Reading a minibinder's interface with a phage tail protein

The binder covers a patch of strands and adjoining loops on a phage tail protein from Pseudomonadota, a surface of aromatic and aliphatic side chains with polar ones among them. Every structure and effect on binding described here is inferred by computation, and none is observed in an experiment.

The target sequence is: MKVEKRTIDALADSLAFHAYHFPGTTCTVAIAVMPDGFVAGTGKSACIDPAQFNSDTGYDIAVENARTDAVNRLWEMEGYRLKQAAKQNTL

The helical, 81-residue binder starts as: SVSRKEIIKVIKKAIKELENDPNSKALLETLLSMVEDDEDVSDDELEQALIEAASNAKLFQWMAEIADLLEAYQEQKKAAQ

Modelled complex:
Amino acid sequence: MKVEKRTIDALADSLAFHAYHFPGTTCTVAIAVMPDGFVAGTGKSACIDPAQFNSDTGYDIAVENARTDAVNRLWEMEGYRLKQAAKQNTL
Amino acid sequence: SVSRKEIIKVIKKAIKELENDPNSKALLETLLSMVEDDEDVSDDELEQALIEAASNAKLFQWMAEIADLLEAYQEQKKAAQ
């Protein structure tokens, strides 16, 4: 019994993203949201080298971090669900 | 241009929409009190509020809108000094 990648890919494809960049900073915060409104992941961008800061790149990084966080959590949640289902189902 | 009255109206709309979530309501009421007293809200305070709001998608989206309005209002206020 194992988590199938296509199950996680389908869940990840359903995510919506919202982000906010704080003007005058290198900080952007993003969330990844399931269709039912559940926040599956969050992400933050902060440029380590302020001289290399780019606001468009910071936005993309925060969203990608939120997506990665959500995918990791979805793998864990689906893995736990399958373990519980296996205990109740002796196929 | 952005007025303090408009920001108060937006925060009150957010409180009404989120009235069934006590944590969202508490965050927004704190922000409302600051704006009603014409206290400046720092970038750090807005960042903390958005991070706290990150667990509720509706609250996060309201907070992002409010943060934009506050940044515009507070910039206007600073330029008028």

The binder's third helix meets the target's Tyr20, Phe22, Cys27 and Lys44, while its fourth lies across His18, Ala19, Tyr20, Val29, Ile31 and Val33. All mutations are in the binder. Each variant is built from, and compared with, the best design so far, called the reference.

What happens when Asp43 goes to Gln and Glu71 to His? The variant ranks better and becomes the reference. Both acids only graze the target, whereas Gln43, in the third helix, rests against the target's Thr25, and His71, in the fourth, against its Pro23. Largely uncharged side chains may settle more easily on this loop, though the two effects cannot be separated.

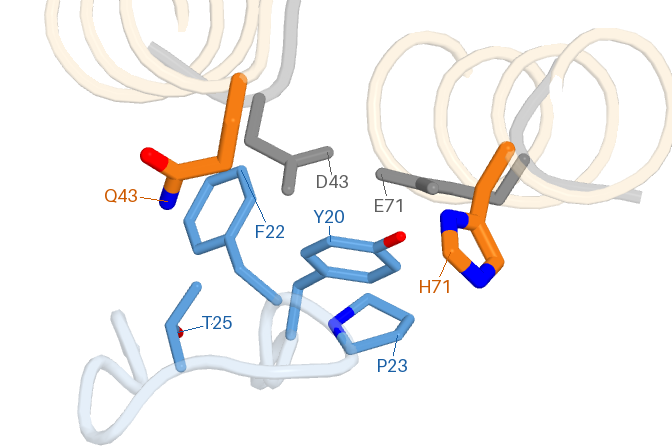
Asp43 to Gln and Glu71 to His near the target's Tyr20, Phe22, Pro23 and Thr25, with old side chains gray, new ones orange and target residues blue. Only one of the repeated predictions is pictured each time, with dashes for its possible hydrogen bonds; the discussion ignores those that don't recur across predictions.

How does Leu50 to Met fare in the third helix? The modelled interface improves, and Met50 is kept. Both side chains touch the target's Tyr20 and Phe22, so the gain comes with no new partner. The unbranched, flexible methionine perhaps fits these rings more closely.

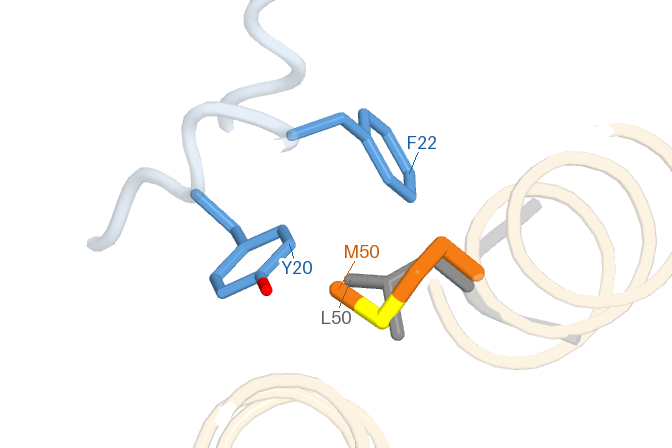
Leu50 to Met beside the target's Tyr20 and Phe22.

What about Gln43 to His, Ala64 to Leu and Ala67 to Ser? Together they are computed to be strongly unfavorable, and the reference stands. Gln43 touches the target's Thr25 and both alanines lie against its Tyr20, but the variant cannot be placed reliably on the target. Crowding by leucine is one possible cause.

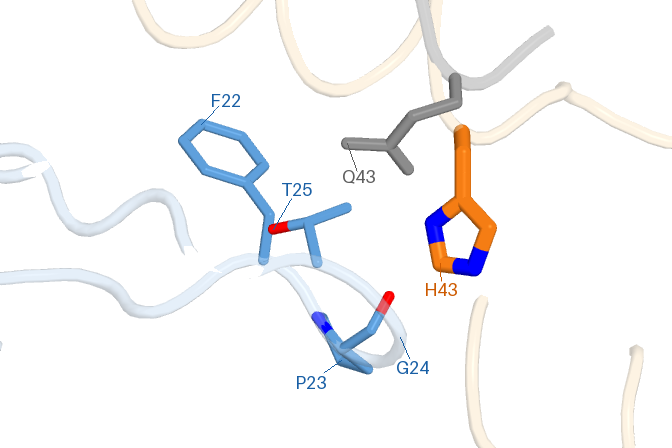
Gln43 to His by the target's Phe22, Pro23, Gly24 and Thr25.

And if Ala67 to Ser comes with Leu18 to Phe and Asn56 to Ser? This is a better predicted binder and the new reference. Ser67 keeps alanine's contact with the target's Tyr20 and adds a hydrogen bond to it. Binder position 18, in the first helix, has no lasting target contact, and loop position 56 still just brushes the target's Val39. Elsewhere, the binder's Glu47 regains its starting salt bridge to Lys44, Phe60 reaches Tyr20, and Gln61 stops pressing against His18. The hydrogen bond is a plausible, though not isolated, source of the gain.

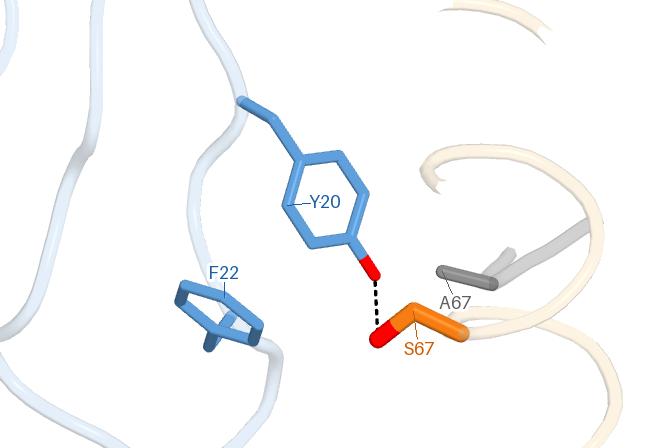
Ala67 to Ser next to the target's Tyr20 and Phe22.

What follows from Ala54 to Gly, Ser55 to Glu and Phe60 to Tyr? The variant ranks far worse and is dropped. No dependable complex is predicted. Ala54 and Ser55 only skim the target from the third helix, but Phe60, in the fourth, nestles among its His18, Ala19, Tyr20, Val29 and Ile31. A hydroxyl may be costly in that mostly nonpolar space, and glycine may also loosen the helix.

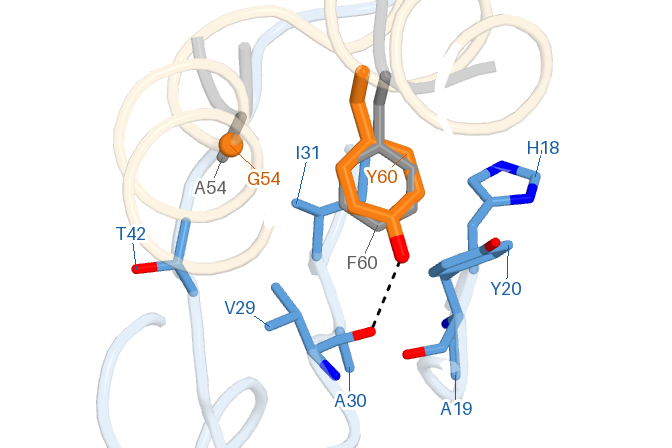
Phe60 to Tyr and Ala54 to Gly near the target's His18, Ala19, Tyr20, Val29, Ile31 and Thr42.

Where do Gln43 to Glu and Ser55 to Arg lead? The modelled interface deteriorates, so neither stays. Gln43 by now touches the target's Phe22 as well as Thr25, and glutamate keeps only Thr25. Arg55, like serine, scarcely reaches the target's Val39. As with the original aspartate, negative charge at 43 may suit this loop poorly.

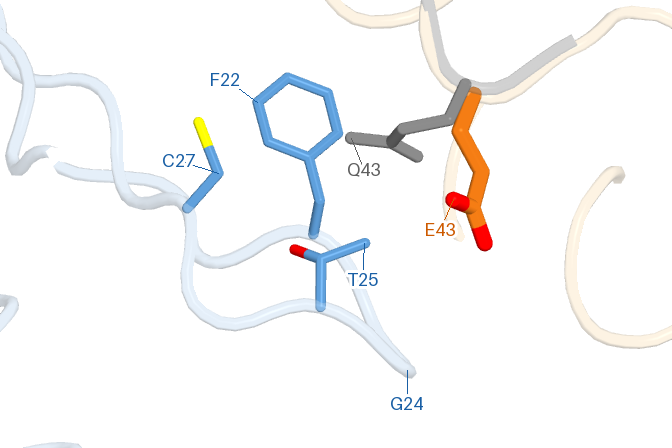
Gln43 to Glu near the target's Phe22, Gly24, Thr25 and Cys27.

How about Gln43 to Asn with Ser67 to Trp? The result is a much poorer predicted binder, and it is set aside. The shorter Asn43 holds the target's Thr25 but loses Phe22. Trp67 spreads over the target's Tyr20, Phe22 and Pro23, yet serine's hydrogen bond to Tyr20 disappears, as does a backbone hydrogen bond between the binder's Asp68 and Tyr20. Broader contact apparently cannot make up for these losses.

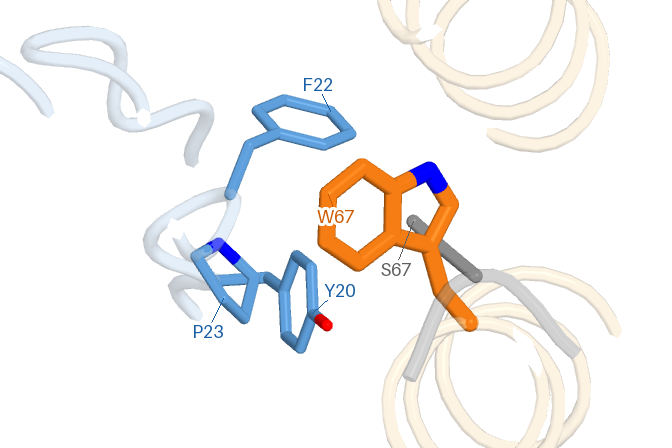
Ser67 to Trp with the target's Tyr20, Phe22 and Pro23.

What do Leu46 to Asn, Glu47 to Lys and Ala57 to Glu do? They are computed to be unfavorable and are not kept. In the third helix, Asn46 largely gives up leucine's contact with the target's Phe22, while Lys47 keeps Phe22 but loses Cys27 and the salt bridge to Lys44. In the fourth, Glu57 retains the target's Val33 and hydrogen-bonds to His18, which the binder's Gln61 also touches again. However, Gln43 leaves the target's Phe22, Phe60 leaves Tyr20, and Ser67 loses its hydrogen bond. These losses seem to outweigh the gains.

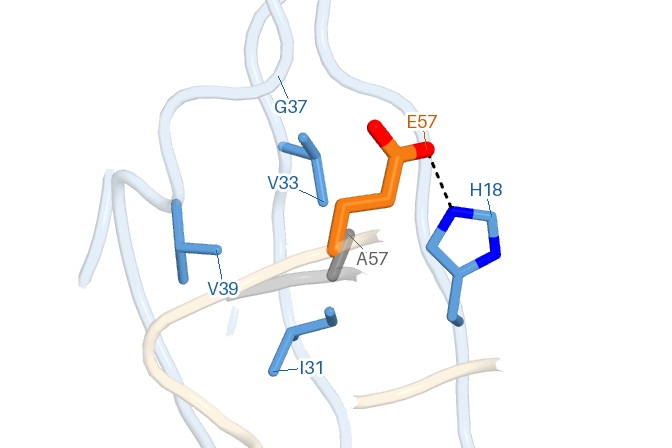
Ala57 to Glu near the target's His18, Ile31, Val33, Gly37 and Val39.

What comes of Leu46 to Gly, Ala64 to Tyr and Ser67 to Thr? The variant ranks far worse, leaving the reference in place. Its position on the target is uncertain, so any explanation is tentative. Glycine removes the side chain that covers the target's Phe22, while tyrosine and threonine add bulk where small residues meet its Tyr20.

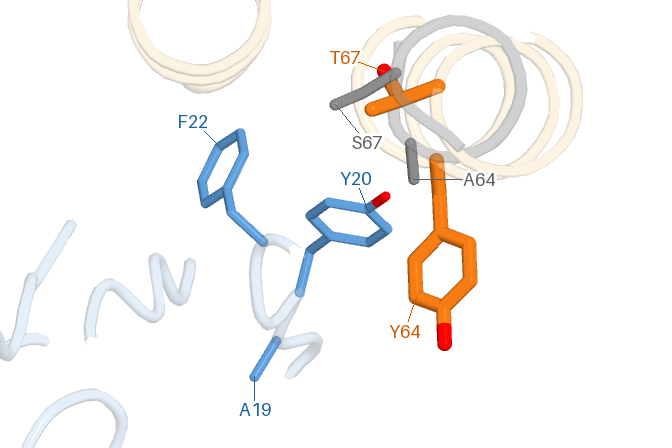
Ser67 to Thr and Ala64 to Tyr by the target's Ala19, Tyr20 and Phe22.

And Gln43 to Arg, Leu46 to Lys and Asp68 to Leu? This combination is computed to be highly unfavorable and is discarded. No credible binding arrangement emerges. It puts positive charges at positions that touch the target's Phe22 and removes the carboxylate with which Asp68, in the fourth helix, can hydrogen-bond to its Tyr20. Either could be responsible.

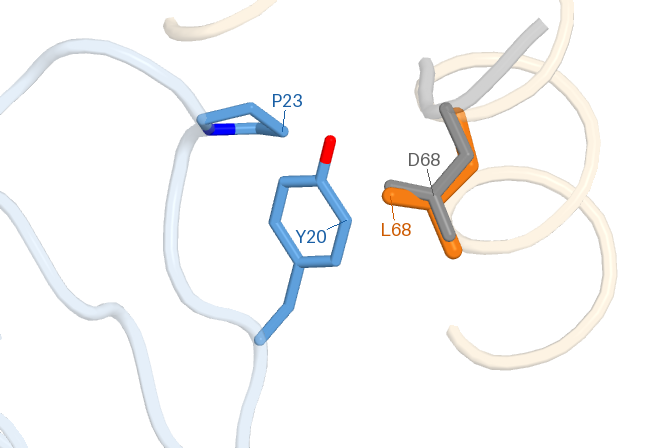
Asp68 to Leu near the target's Tyr20 and Pro23.

What is the effect of Ser56 to Val and Ala64 to Ile? The variant is a poorer predicted binder and goes no further. Val56 remains marginal to the target's Val39, and Ile64 still meets its Tyr20. The binder's Gln61 regains His18, but Gln43 and Leu46 lose Phe22, and Glu47 loses Cys27. Extra bulk at 64 may shift the binder and lift its third helix, which would also fit the leucine and tyrosine variants.

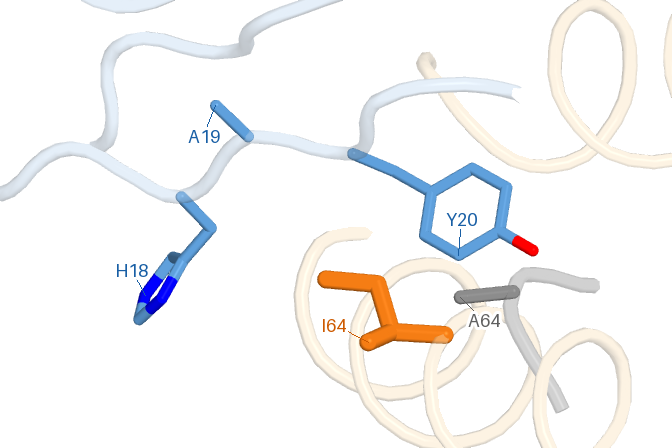
Ala64 to Ile beside the target's His18, Ala19 and Tyr20.

How do Met50 to Leu and Phe60 to His compare with the reference? The modelled interface deteriorates sharply, and both are rejected. The variant has no trustworthy placement. Leu50 sits against the target's Tyr20 and Phe22 in earlier designs, so suspicion falls more on histidine, a smaller, more polar ring for the space beside the target's Val29 and Ile31.

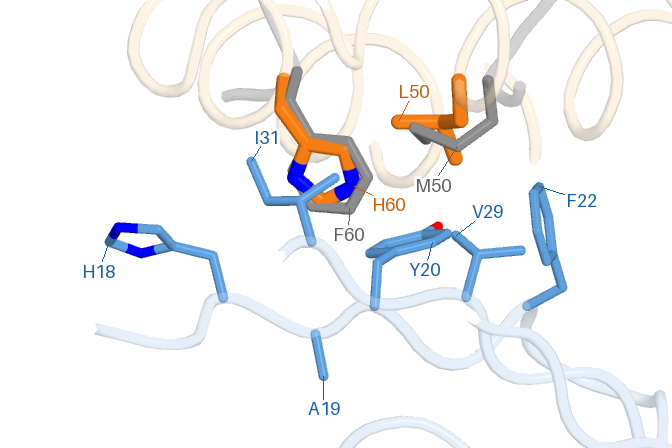
Phe60 to His and Met50 to Leu among the target's His18, Ala19, Tyr20, Phe22, Val29 and Ile31.

What about Ala57 to Val and Ala72 to Glu, both in the fourth helix? The pair is computed to be favorable and enters the reference. Val57 keeps the target's Val33 and also reaches its His18, while position 72 makes no sustained contact either way. Modest nonpolar filling at 57 is the likelier explanation, although it is not tested alone.

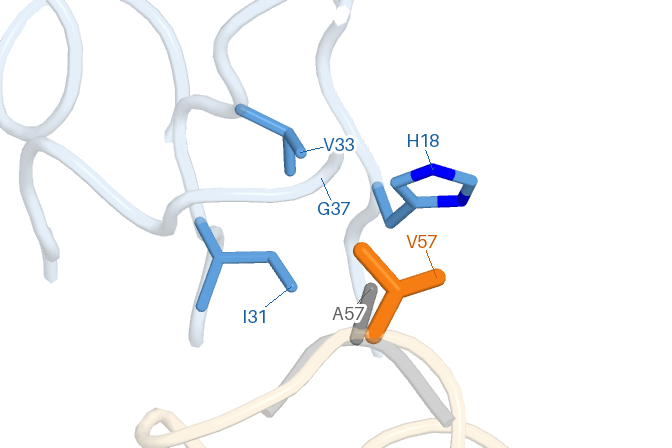
Ala57 to Val near the target's His18, Ile31, Val33 and Gly37.

What happens with Lys5 to Gln and Lys25 to Arg? The ranking is about level, so the reference stays. These binder positions, in the first and second helices, have no persistent target contact before or after.

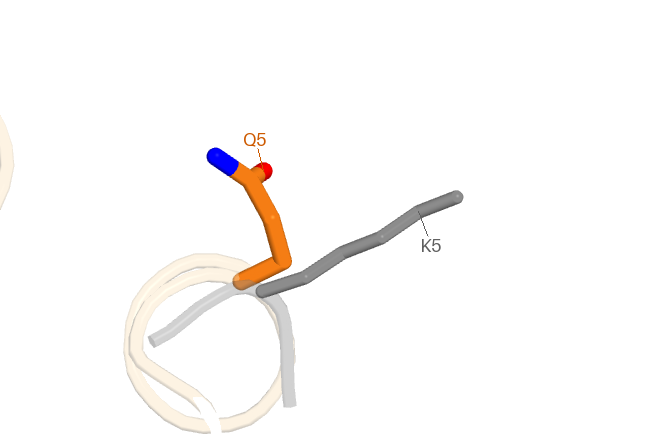
Lys5 to Gln, with no target residue close enough to draw.

And with Thr30 to Gly in the second helix? The mutation is computed to be roughly neutral and is not adopted. Neither residue engages the target steadily.

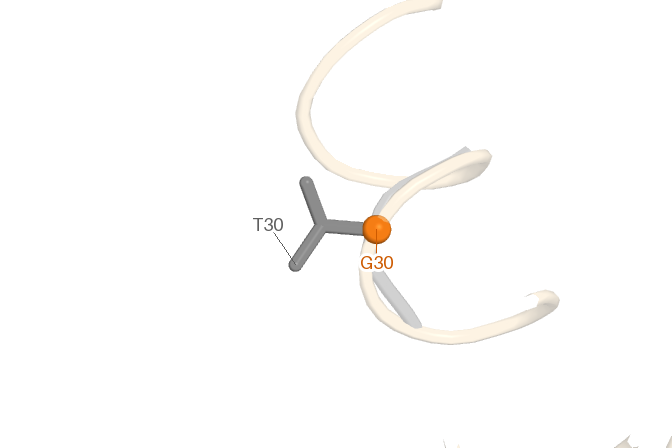
Thr30 to Gly, with no target residue near enough to show.

What do Lys5 to Gln, Ile7 to Val and Lys9 to Glu bring? Predicted binding is essentially unchanged, and so is the reference. These first-helix positions stay outside the interface, which probably explains why even a charge reversal matters little.

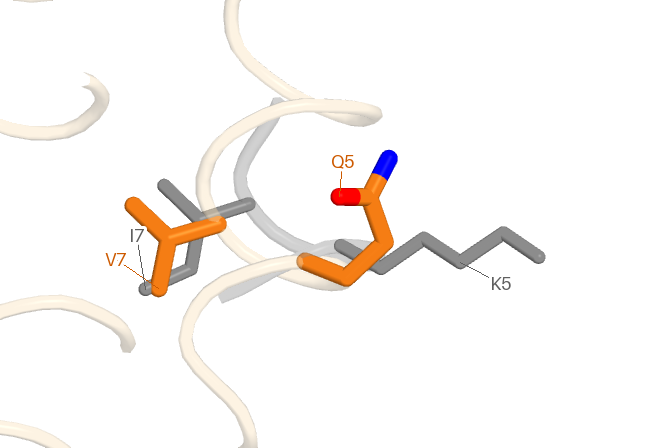
Lys5 to Gln and Ile7 to Val, with no target residue within drawing range.

How do Met50 to Trp, Asp68 to Ile and His71 to Met fare? The variant ranks far worse and is not retained. The prediction settles on no convincing complex. Met50 now fits among the target's Tyr20, Phe22 and Val29, where tryptophan may be too large. Isoleucine lacks Asp68's hydrogen-bonding side chain, and His71's contact with the target's Pro23 is also at stake.

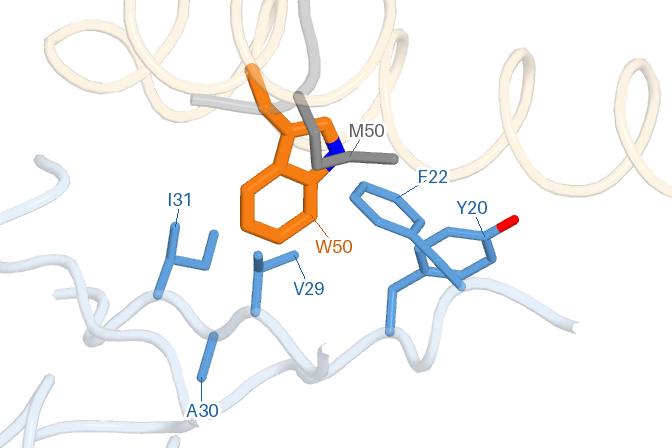
Met50 to Trp among the target's Tyr20, Phe22, Val29, Ala30 and Ile31.

The best design overall carries Leu18 to Phe, Asp43 to Gln, Leu50 to Met, Asn56 to Ser, Ala57 to Val, Ala67 to Ser, Glu71 to His and Ala72 to Glu. It ranks far better than the start, and its interface is predicted with confidence.

Its sequence is: SVSRKEIIKVIKKAIKEFENDPNSKALLETLLSMVEDDEDVSQDELEQAMIEAASSVKLFQWMAEISDLLHEYQEQKKAAQ

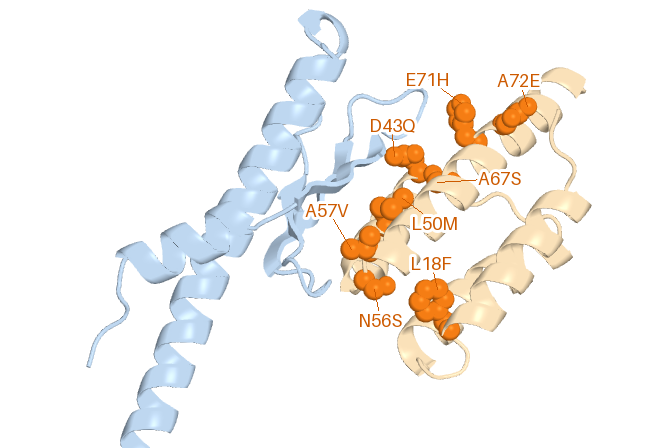
The final complex, with the target pale blue, the binder pale orange and side chains that differ from the start as orange spheres.

The predictions favor a binder that surrounds the target's Tyr20 and Phe22 with its third and fourth helices. Nonpolar contact comes from binder Leu46 against Phe22, flexible Met50 against both rings and Val29, Phe60 between His18, Val29 and Ile31, and compact Val57 against His18 and Val33. At the target's Tyr20, they favor a small Ala64 with hydrogen bonds from Ser67 and Asp68. Around the edge, binder Gln43 meets Phe22 and Thr25, His71 meets Pro23, and acidic Glu47 pairs with Lys44.

The predictions argue against bulky residues at binder positions 64 and 67, more polar rings at 60, charge at 43, reversed charge at 47, and losing the nonpolar side chain at 46 or the polar one at 68. Only Met50 is shown to help the ranking on its own, so the other preferences are inferences from grouped mutations.